Student: The target is the integrase SAM-like N-terminal domain-containing protein from Comamonas, possibly just one domain of it.

Target sequence: METLLQKQLDTFDRQVKNGQMSPSTYNGYAKAITGERMRRWHRLQIGKVLPSLLRDWVSEMDCTSKAIRNMLTPLRSLFEDAVNDELIDFNPF

Starting nanobody: QVQLQESGGGLVQPGGSLRLSCAASGTEVSLVKMGWYRQAPGKERELVASIRVFGRTDYAESVEGRFTISRDNVKNTLYLQMNSLKPEDTAMYYCRDERLGSWGQGTQVTVSS

Predicted structure:
């Protein structure tokens, strides 16, 4: 999923340049995406992300609501785009 | 505010090596795409190398295999290792934060026979 996560960061870069996203919001997403809690997703193929894996992952979290949101928002968008691009059949969220 | 300060340029003989540094503040080099550019007198500024957040690197064809872009996240510093330098590498070298388009002031590299 690193390639798809990098594409998401490239999209966020454009949104910062267009004024649609603040640099602070970008930093929050970039820190979450590159952080240790998301490392399990980096090398996993998108089609192997099961709903149960996501539920278990979220249940393990001991962090702030903002930190959780900064991880979930880019992932939801990534999976939604992947369904629209026909890379997967359904969004596992 | 993003501030970028290049250093490590100088005069070197053909075949020599230099390492350029770009100290950053107001941005984190590990969280954004970073680039090195160069501009020779009378020419347009051109991309030399870039590094993406997940570490993919891209190089201009003229420098591939001779130059290496890297970063140190602890020092918040971007590097360009330049080996096998040629007179045509003579230019002002700039680092860039590609997210905001911020530029450093540049460091001069001169390769002279």
């Amino acid at each position: 999923m690193e390639t798809l996560l990098q594409k998401q960061l490239d999209t966020f870069d454009r949104q910062v340049k267009n004024g649609q996203m603040s640099p602070s919001t970008y930093n929050g997403y970039a820190k979450a995406i590159t952080g240790e809690r998301m490392r399990r997703w980096h090398r996993l193929q998108i089609g192997k992300v099961l709903p149960s894996l996501l539920r278990d992952w979220v249940s393990e979290m001991d962090c702030t609501s903002k930190a959780i949101r900064n991880m979930l928002t880019p992932l939801r968008s990534l999976f939604e785009d992947a369904v629209n691009d026909e890379l997967i059949d359904f969004n596992p969220f | 505010q993003v501030q970028l300060q290049e250093s490590g340029g100088g005069l070197v003989q053909p075949g020599g090596s230099l390492r350029l540094s770009c100290a950053a503040s107001g941005t984190e080099v590990s969280l954004v795409k970073m680039g090195w550019y160069r501009q020779a007198p009378g020419k347009e500024r051109e991309l030399v190398a870039s590094i993406r957040v997940f570490g993919r690197t891209d190089y201009a064809e003229s420098v591939e295999g001779r130059f290496t872009i890297s970063r140190d996240n602890v020092k918040n510093t971007l590097y360009l290792q330049m080996n096998s330098l040629k007179p045509e590498d003579t230019a002002m070298y700039y680092c860039r934060d590609e997210r905001l388009g911020s530029w450093g002031q540049g460091t001069q590299v001169t390769v002279s026979s």

All structures and binding effects here are computed predictions, with no experimental measurement behind them.

What does F54H do? Numbering sequentially along each chain, the binder's Phe54 is in CDR2. It touches the target's Glu2, Leu5, Gln6, Leu9, Ile33 and His42, and its backbone hydrogen-bonds to Gln6.

Tutor: The mutant is predicted to bind worse than its parent, the best design so far, and has no reliable pose. The leucines and isoleucine form a greasy patch that probably suits a polar imidazole poorly.

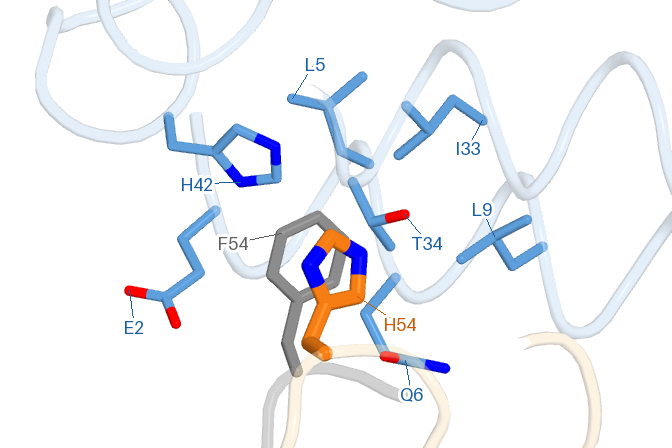
F54H beside the target's Leu5, Leu9 and Ile33, with the old side chain gray, the new one orange and target residues blue. Dashes in these pictures mark polar contacts in a single prediction; the description keeps to bonds found in a majority of the models.

Student: And V53D next door? Val53 rests against the target's Leu9, with a backbone hydrogen bond to Gln6.

Tutor: It underperforms in silico, and its placement is uncertain. Burying a carboxylate against leucine would likely cost water contacts with little in return.

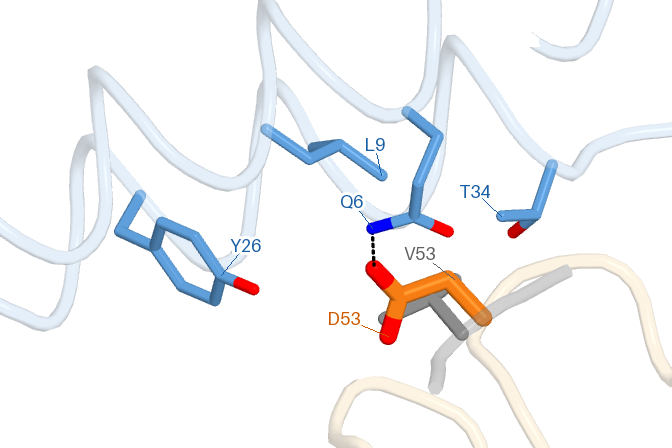
V53D with the target's Gln6 and Leu9.

Student: What about L31Y/R99K? In CDR1, Leu31 touches the target's Ala30 and Lys31, and its backbone bonds to Tyr26. In CDR3, Arg99 lies against Asp13, Val16 and Tyr26 and hydrogen-bonds to Asn27.

Tutor: The pair is predicted to weaken binding. With no trustworthy pose and two edits at once, the cause stays open.

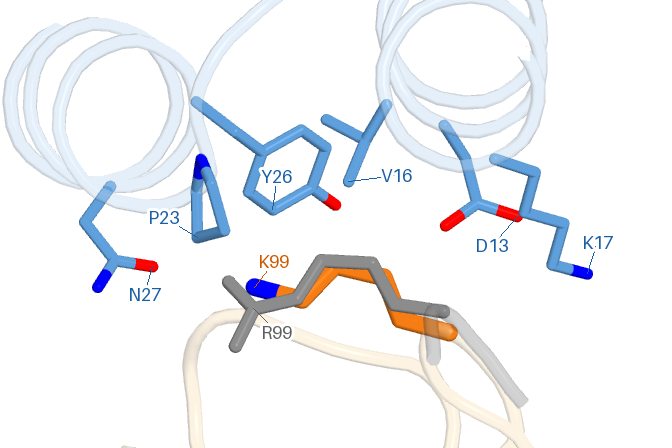
R99K among the target's Asp13, Val16, Tyr26 and Asn27.

Student: E98D/R99H changes that arginine along with Glu98, whose backbone hydrogen-bonds to the target's Lys17. How does it fare?

Tutor: It is expected to be a far stronger binder and becomes the parent. Asp98 keeps the backbone bond. His99 still touches Asp13, Val16 and Tyr26, but hydrogen-bonds to Asp13 instead of Asn27. A compact ring that both packs and bonds may fit well here, though the gain belongs to the pair.

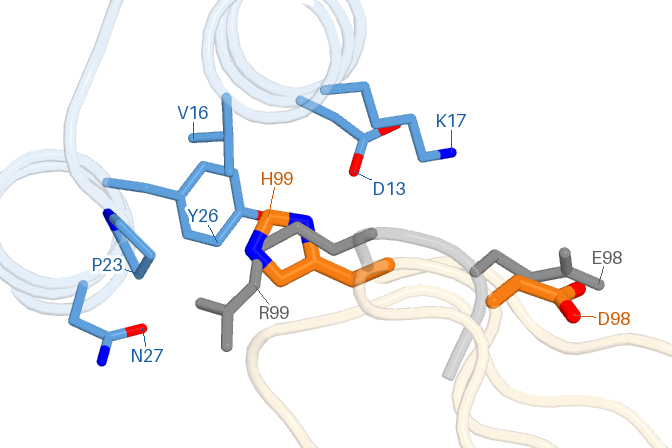
E98D/R99H near the target's Asp13, Val16, Lys17 and Tyr26.

Student: Then F54Q/H99F, replacing the phenylalanine on the greasy patch and the histidine bonded to Asp13?

Tutor: It underperforms badly in silico, with no dependable pose. Glutamine is polar for that patch and phenylalanine cannot hydrogen-bond to Asp13, so either could be responsible.

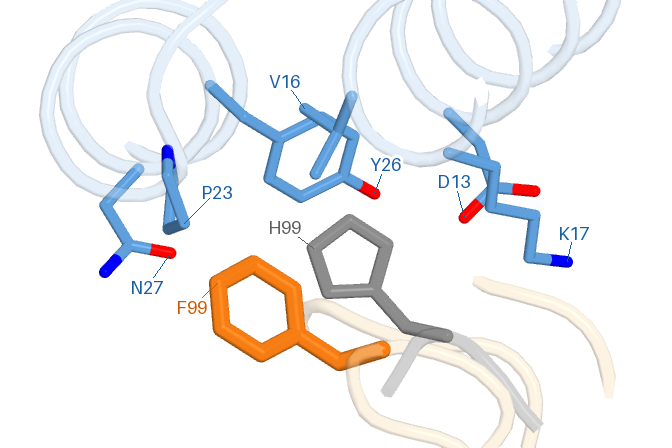
H99F, laid onto the parent's pose, near the target's Asp13, Val16 and Tyr26.

Student: How about V53I/F54T? Both old residues touch the target's Leu9 and bond to Gln6 through their backbones.

Tutor: Binding is predicted to be much worse, and the complex is unresolved. Threonine is probably too short and polar to replace the ring, but the isoleucine cannot be judged separately.

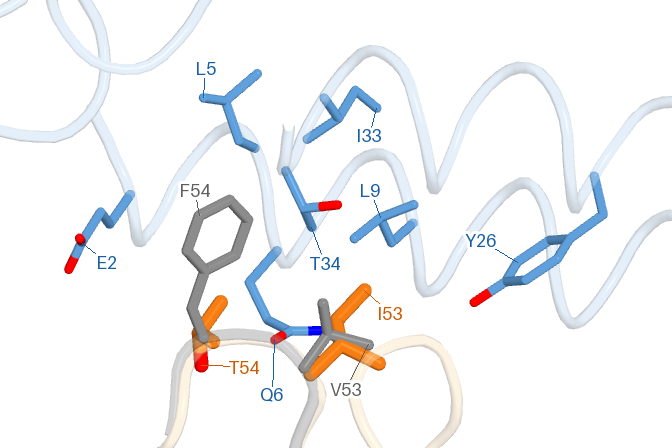
V53I/F54T, laid onto the parent's pose, with the target's Leu5, Gln6, Leu9 and Ile33.

Student: F54V/D98F puts valine in place of the ring on that patch, and phenylalanine where Asp98 bonds to Lys17. What happens?

Tutor: This one is expected to be a much weaker binder. Both backbone bonds survive, and Val54 still touches Glu2, Gln6 and His42, but it misses Leu5, Leu9 and Ile33. The binder's Arg52 also loses its salt bridge to the target's Asp10. Being nonpolar seems insufficient without reach, although Phe98 may contribute to the loss.

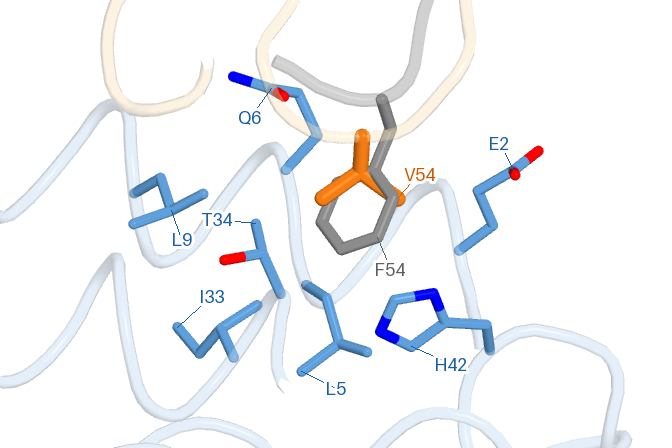
F54V with the target's Glu2, Leu5, Leu9, Ile33 and His42.

Student: And K33R/H99R? The binder's Lys33, in CDR1, has no lasting contact with the target, while His99 bonds to Asp13.

Tutor: These edits are predicted to weaken binding greatly. Arg33 finds no steady partner either, and Arg99 returns to Asn27, giving up the Asp13 hydrogen bond. That hints at the histidine's value, though an indirect effect of Arg33 is possible.

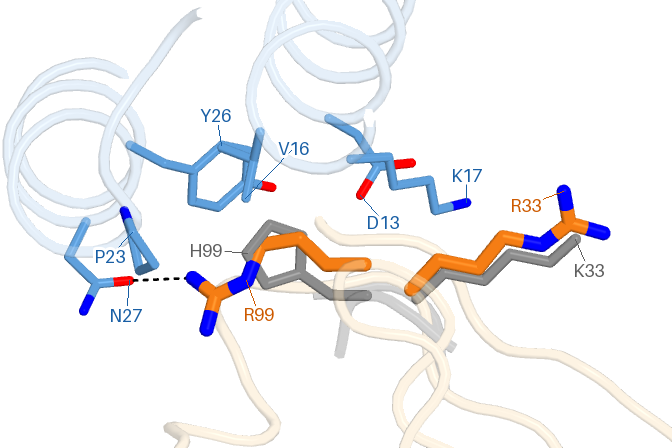
H99R near the target's Asp13, Tyr26 and Asn27.

Student: What does L31A do alone? The leucine lies against the target's Ala30 and Lys31.

Tutor: The mutant is predicted to bind far worse and has no clear pose. Alanine retains the backbone that bonded to Tyr26, so the missing side-chain bulk is the likely cause.

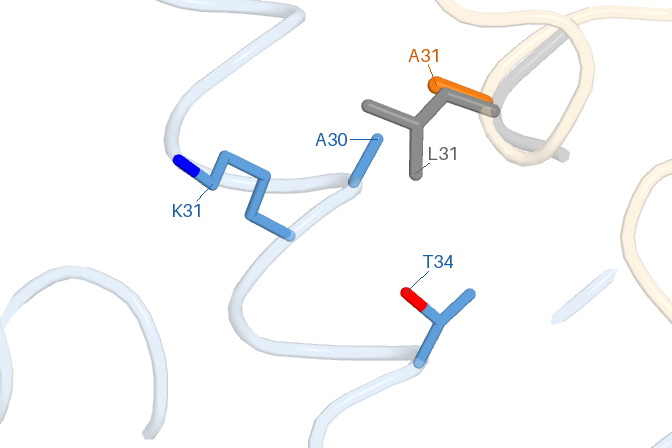
L31A beside the target's Ala30, Lys31 and Thr34.

Student: L31R/F54Y changes the same leucine, plus the ring touching Leu5, Leu9 and Ile33. What is the result?

Tutor: It underperforms by a wide margin in silico, with no convincing placement. Arginine would bring positive charge near the target's Lys31, and tyrosine a hydroxyl into a greasy site. Either might hurt.

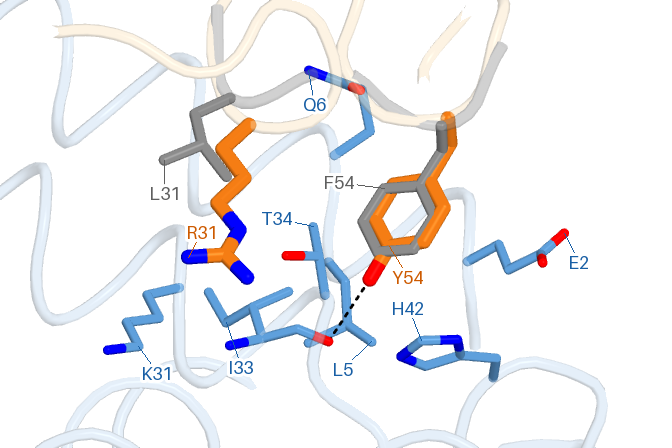
L31R/F54Y with the target's Leu5, Lys31, Ile33 and His42.

Student: What about F54N alone, at that same hydrophobic contact?

Tutor: A much weaker binder is expected, again without a reliable pose. A short, polar amide probably offers the patch neither reach nor compatible chemistry.

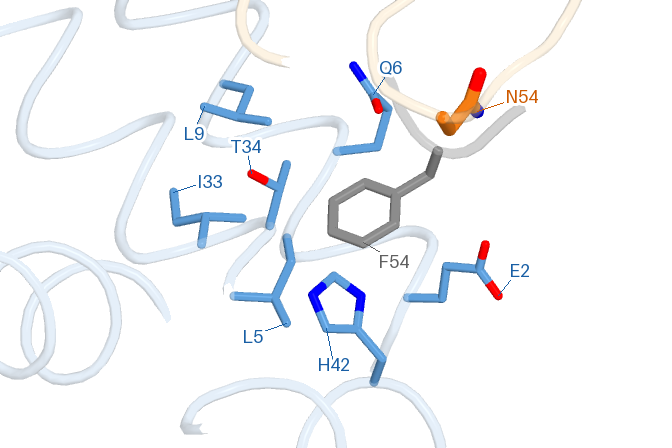
F54N near the target's Leu5, Leu9 and Ile33.

Student: Next is R52Y/H99R. In CDR2, Arg52 touches the target's Gln6 and forms a salt bridge with Asp10, and His99 has its bond to Asp13.

Tutor: It is predicted to bind worse. Tyr52 keeps the Gln6 contact without the salt bridge, Arg99 again trades the Asp13 bond for Asn27, and the binder's Val32 gains contact with Tyr26. Both mutants that restore Arg99 fall behind, which points toward that edit without isolating it.

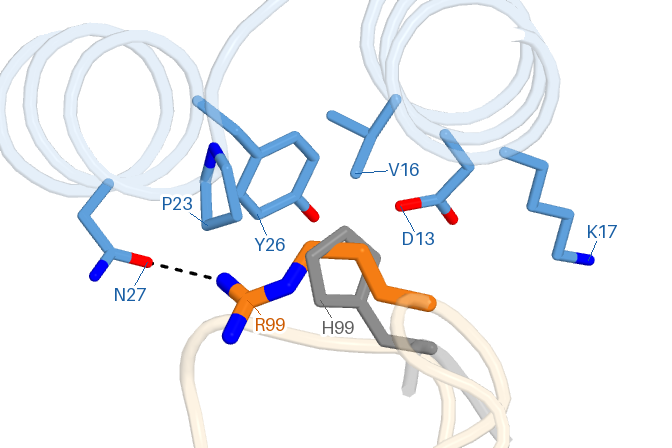
H99R with the target's Asp13, Val16, Tyr26 and Asn27.

Student: And L31V/R52W, changing the leucine against Ala30 and Lys31 and the arginine paired with Asp10?

Tutor: The combination is predicted to weaken binding sharply. Val31 keeps all the leucine's partners, and Trp52 touches Gln6 but cannot form the salt bridge. Thinner packing at 31, or lost charge and added bulk at 52, could explain it, but the contacts do not settle which.

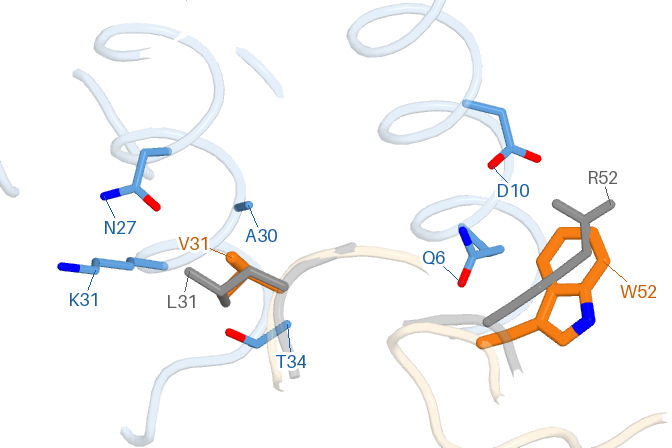
L31V/R52W with the target's Gln6, Asp10, Ala30 and Lys31.

Student: How does F54R fare? Phe54 touches the acidic Glu2 as well as the greasy residues.

Tutor: It underperforms heavily in silico, and no pose is credible. Arginine has length, but any attraction to Glu2 probably fails to pay for a charge among leucines and isoleucine.

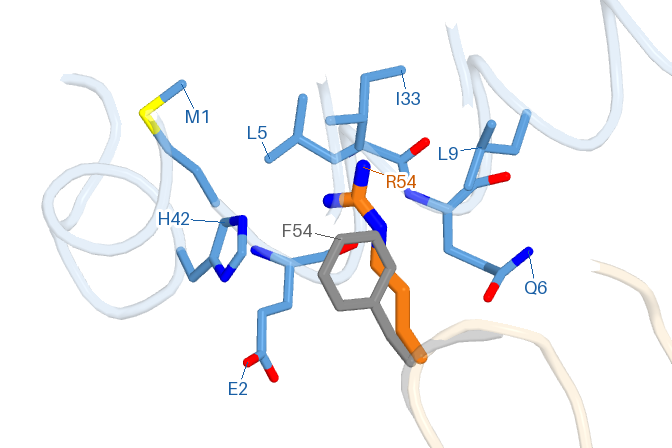
F54R, laid onto the parent's pose, near the target's Glu2, Leu5, Leu9 and Ile33.

Student: What about L31W? Again, the leucine touches Ala30 and Lys31 and has a backbone bond to Tyr26.

Tutor: This mutant outperforms the parent in silico and takes its place. Trp31 keeps those contacts and adds Asn27, while the binder's Val32 gains contact with Tyr26. The broad indole likely covers more of the target's helix. That apparently outweighs two losses: the binder's Glu28 no longer forms a salt bridge with the target's Lys31, and Phe54 slips off Leu9.

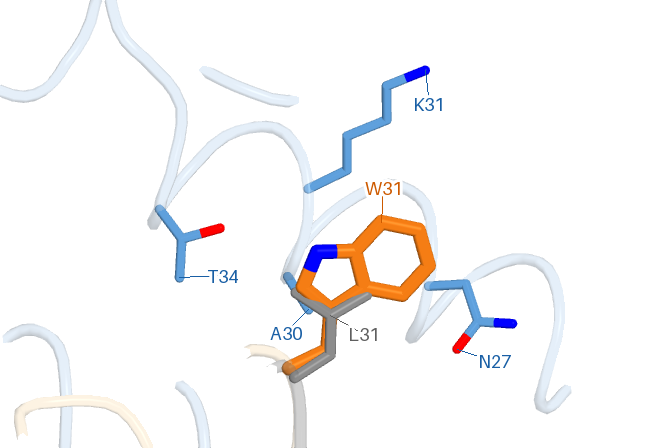
L31W with the target's Asn27, Ala30, Lys31 and Thr34.

Student: And S30D? The binder's Ser30, in CDR1, only grazes the target's Thr34.

Tutor: It is expected to be a weaker binder. Asp30 makes the same marginal contact, so the contacts do not explain the drop.

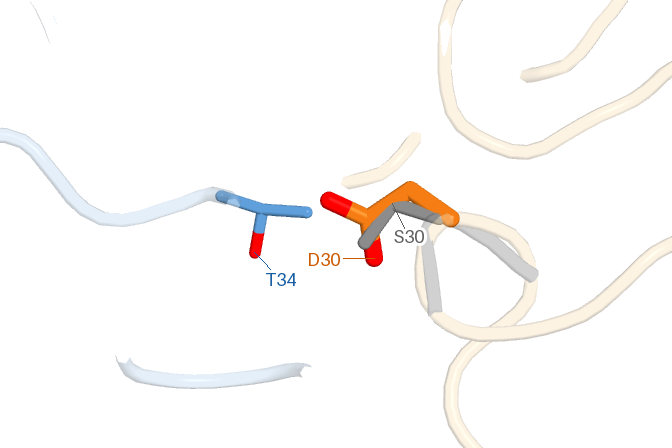
S30D beside the target's Thr34.

Student: W31R/D98Y replaces the tryptophan over Asn27, Ala30 and Lys31 and the aspartate whose backbone bonds to Lys17. What follows?

Tutor: Binding is predicted to be far worse, with the placement uncertain. Arginine may be repelled by the target's Lys31, and tyrosine removes a negative charge near Lys17. Their effects cannot be separated.

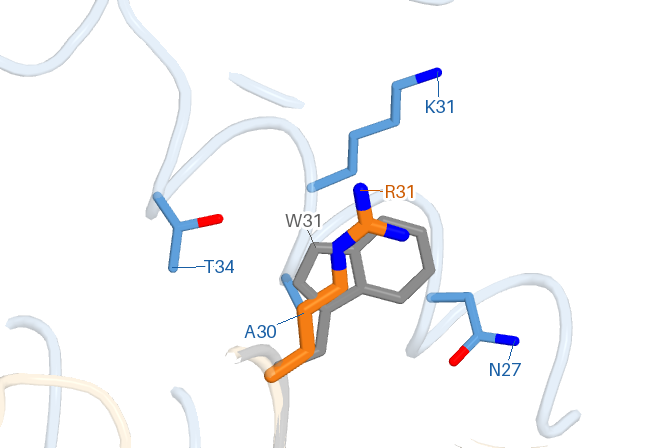
W31R near the target's Asn27, Ala30 and Lys31.

Student: What does H99Y do alone? His99 touches Asp13, Val16 and Tyr26 and hydrogen-bonds to Asp13.

Tutor: The edit is predicted to weaken binding. Tyr99 still touches Asp13 and Tyr26, but loses Val16 and hydrogen-bonds to Gln6 and Asp10 instead of Asp13. The new bonds apparently fail to make up for the histidine's fit.

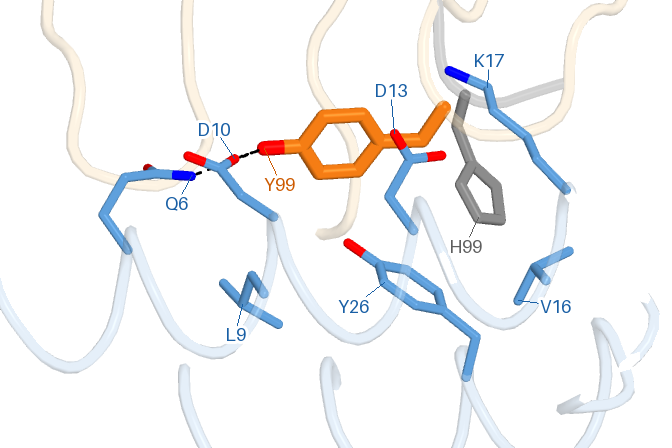
H99Y among the target's Gln6, Asp10, Asp13, Val16 and Tyr26.

Student: And R52Y/F54M? Arg52 touches Gln6 and pairs with Asp10. Phe54 now touches Glu2, Leu5, Gln6, Ile33 and His42, with its backbone bond to Gln6.

Tutor: The mutant is predicted to bind better, and both edits are kept. Met54 preserves the ring's contacts and regains Leu9, perhaps because a long, flexible, nonpolar chain can adapt to the patch. Tyr52 touches Gln6 without the salt bridge, and Val32 loses Tyr26. Neither edit appears alone, so the credit is shared.

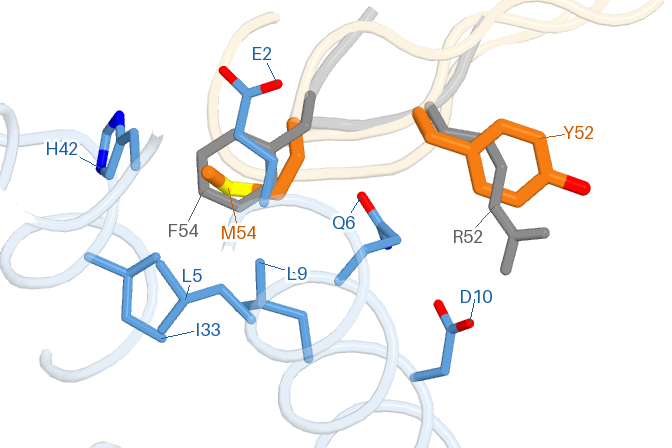
R52Y/F54M with the target's Leu5, Gln6, Leu9, Asp10 and Ile33.

Student: Which design is best overall?

Tutor: That one, carrying L31W/R52Y/F54M/E98D/R99H. It is expected to be a far stronger binder than the starting nanobody, although confidence in its modelled interface is only moderate.

Its sequence is: QVQLQESGGGLVQPGGSLRLSCAASGTEVSWVKMGWYRQAPGKERELVASIYVMGRTDYAESVEGRFTISRDNVKNTLYLQMNSLKPEDTAMYYCRDDHLGSWGQGTQVTVSS

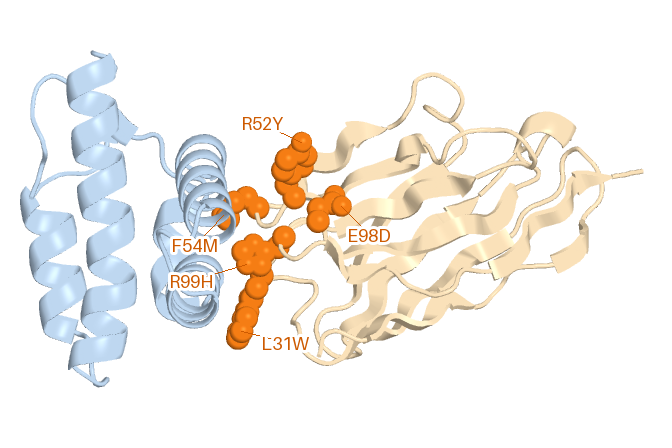
The whole final complex, with the target pale blue, the binder pale orange and side chains that differ from the start as orange spheres.

Student: So what does this target want from a binder?

Tutor: The predictions favor contact with its helices from all three loops. In CDR2, position 54 calls for a sizeable nonpolar side chain, methionine or phenylalanine, against the target's Leu5, Leu9 and Ile33. Val53 adds contact with Leu9, and both backbones bond to Gln6. Tyrosine at 52 works alongside Met54, so the Asp10 salt bridge appears dispensable there.

In CDR1, position 31 does best with tryptophan spread over the target's Asn27, Ala30 and Lys31, its backbone bonded to Tyr26. In CDR3, the favored pair is Asp98, with a backbone bond to Lys17, and His99, which bonds to Asp13 while touching Val16 and Tyr26.

The predictions argue against polar, charged or short residues at 54, aspartate at 53 or 30, shrinking position 31, and tyrosine at 99. Arginine at 31 or 99 and aromatics at 98 also look unfavorable, though that evidence comes only from combined edits.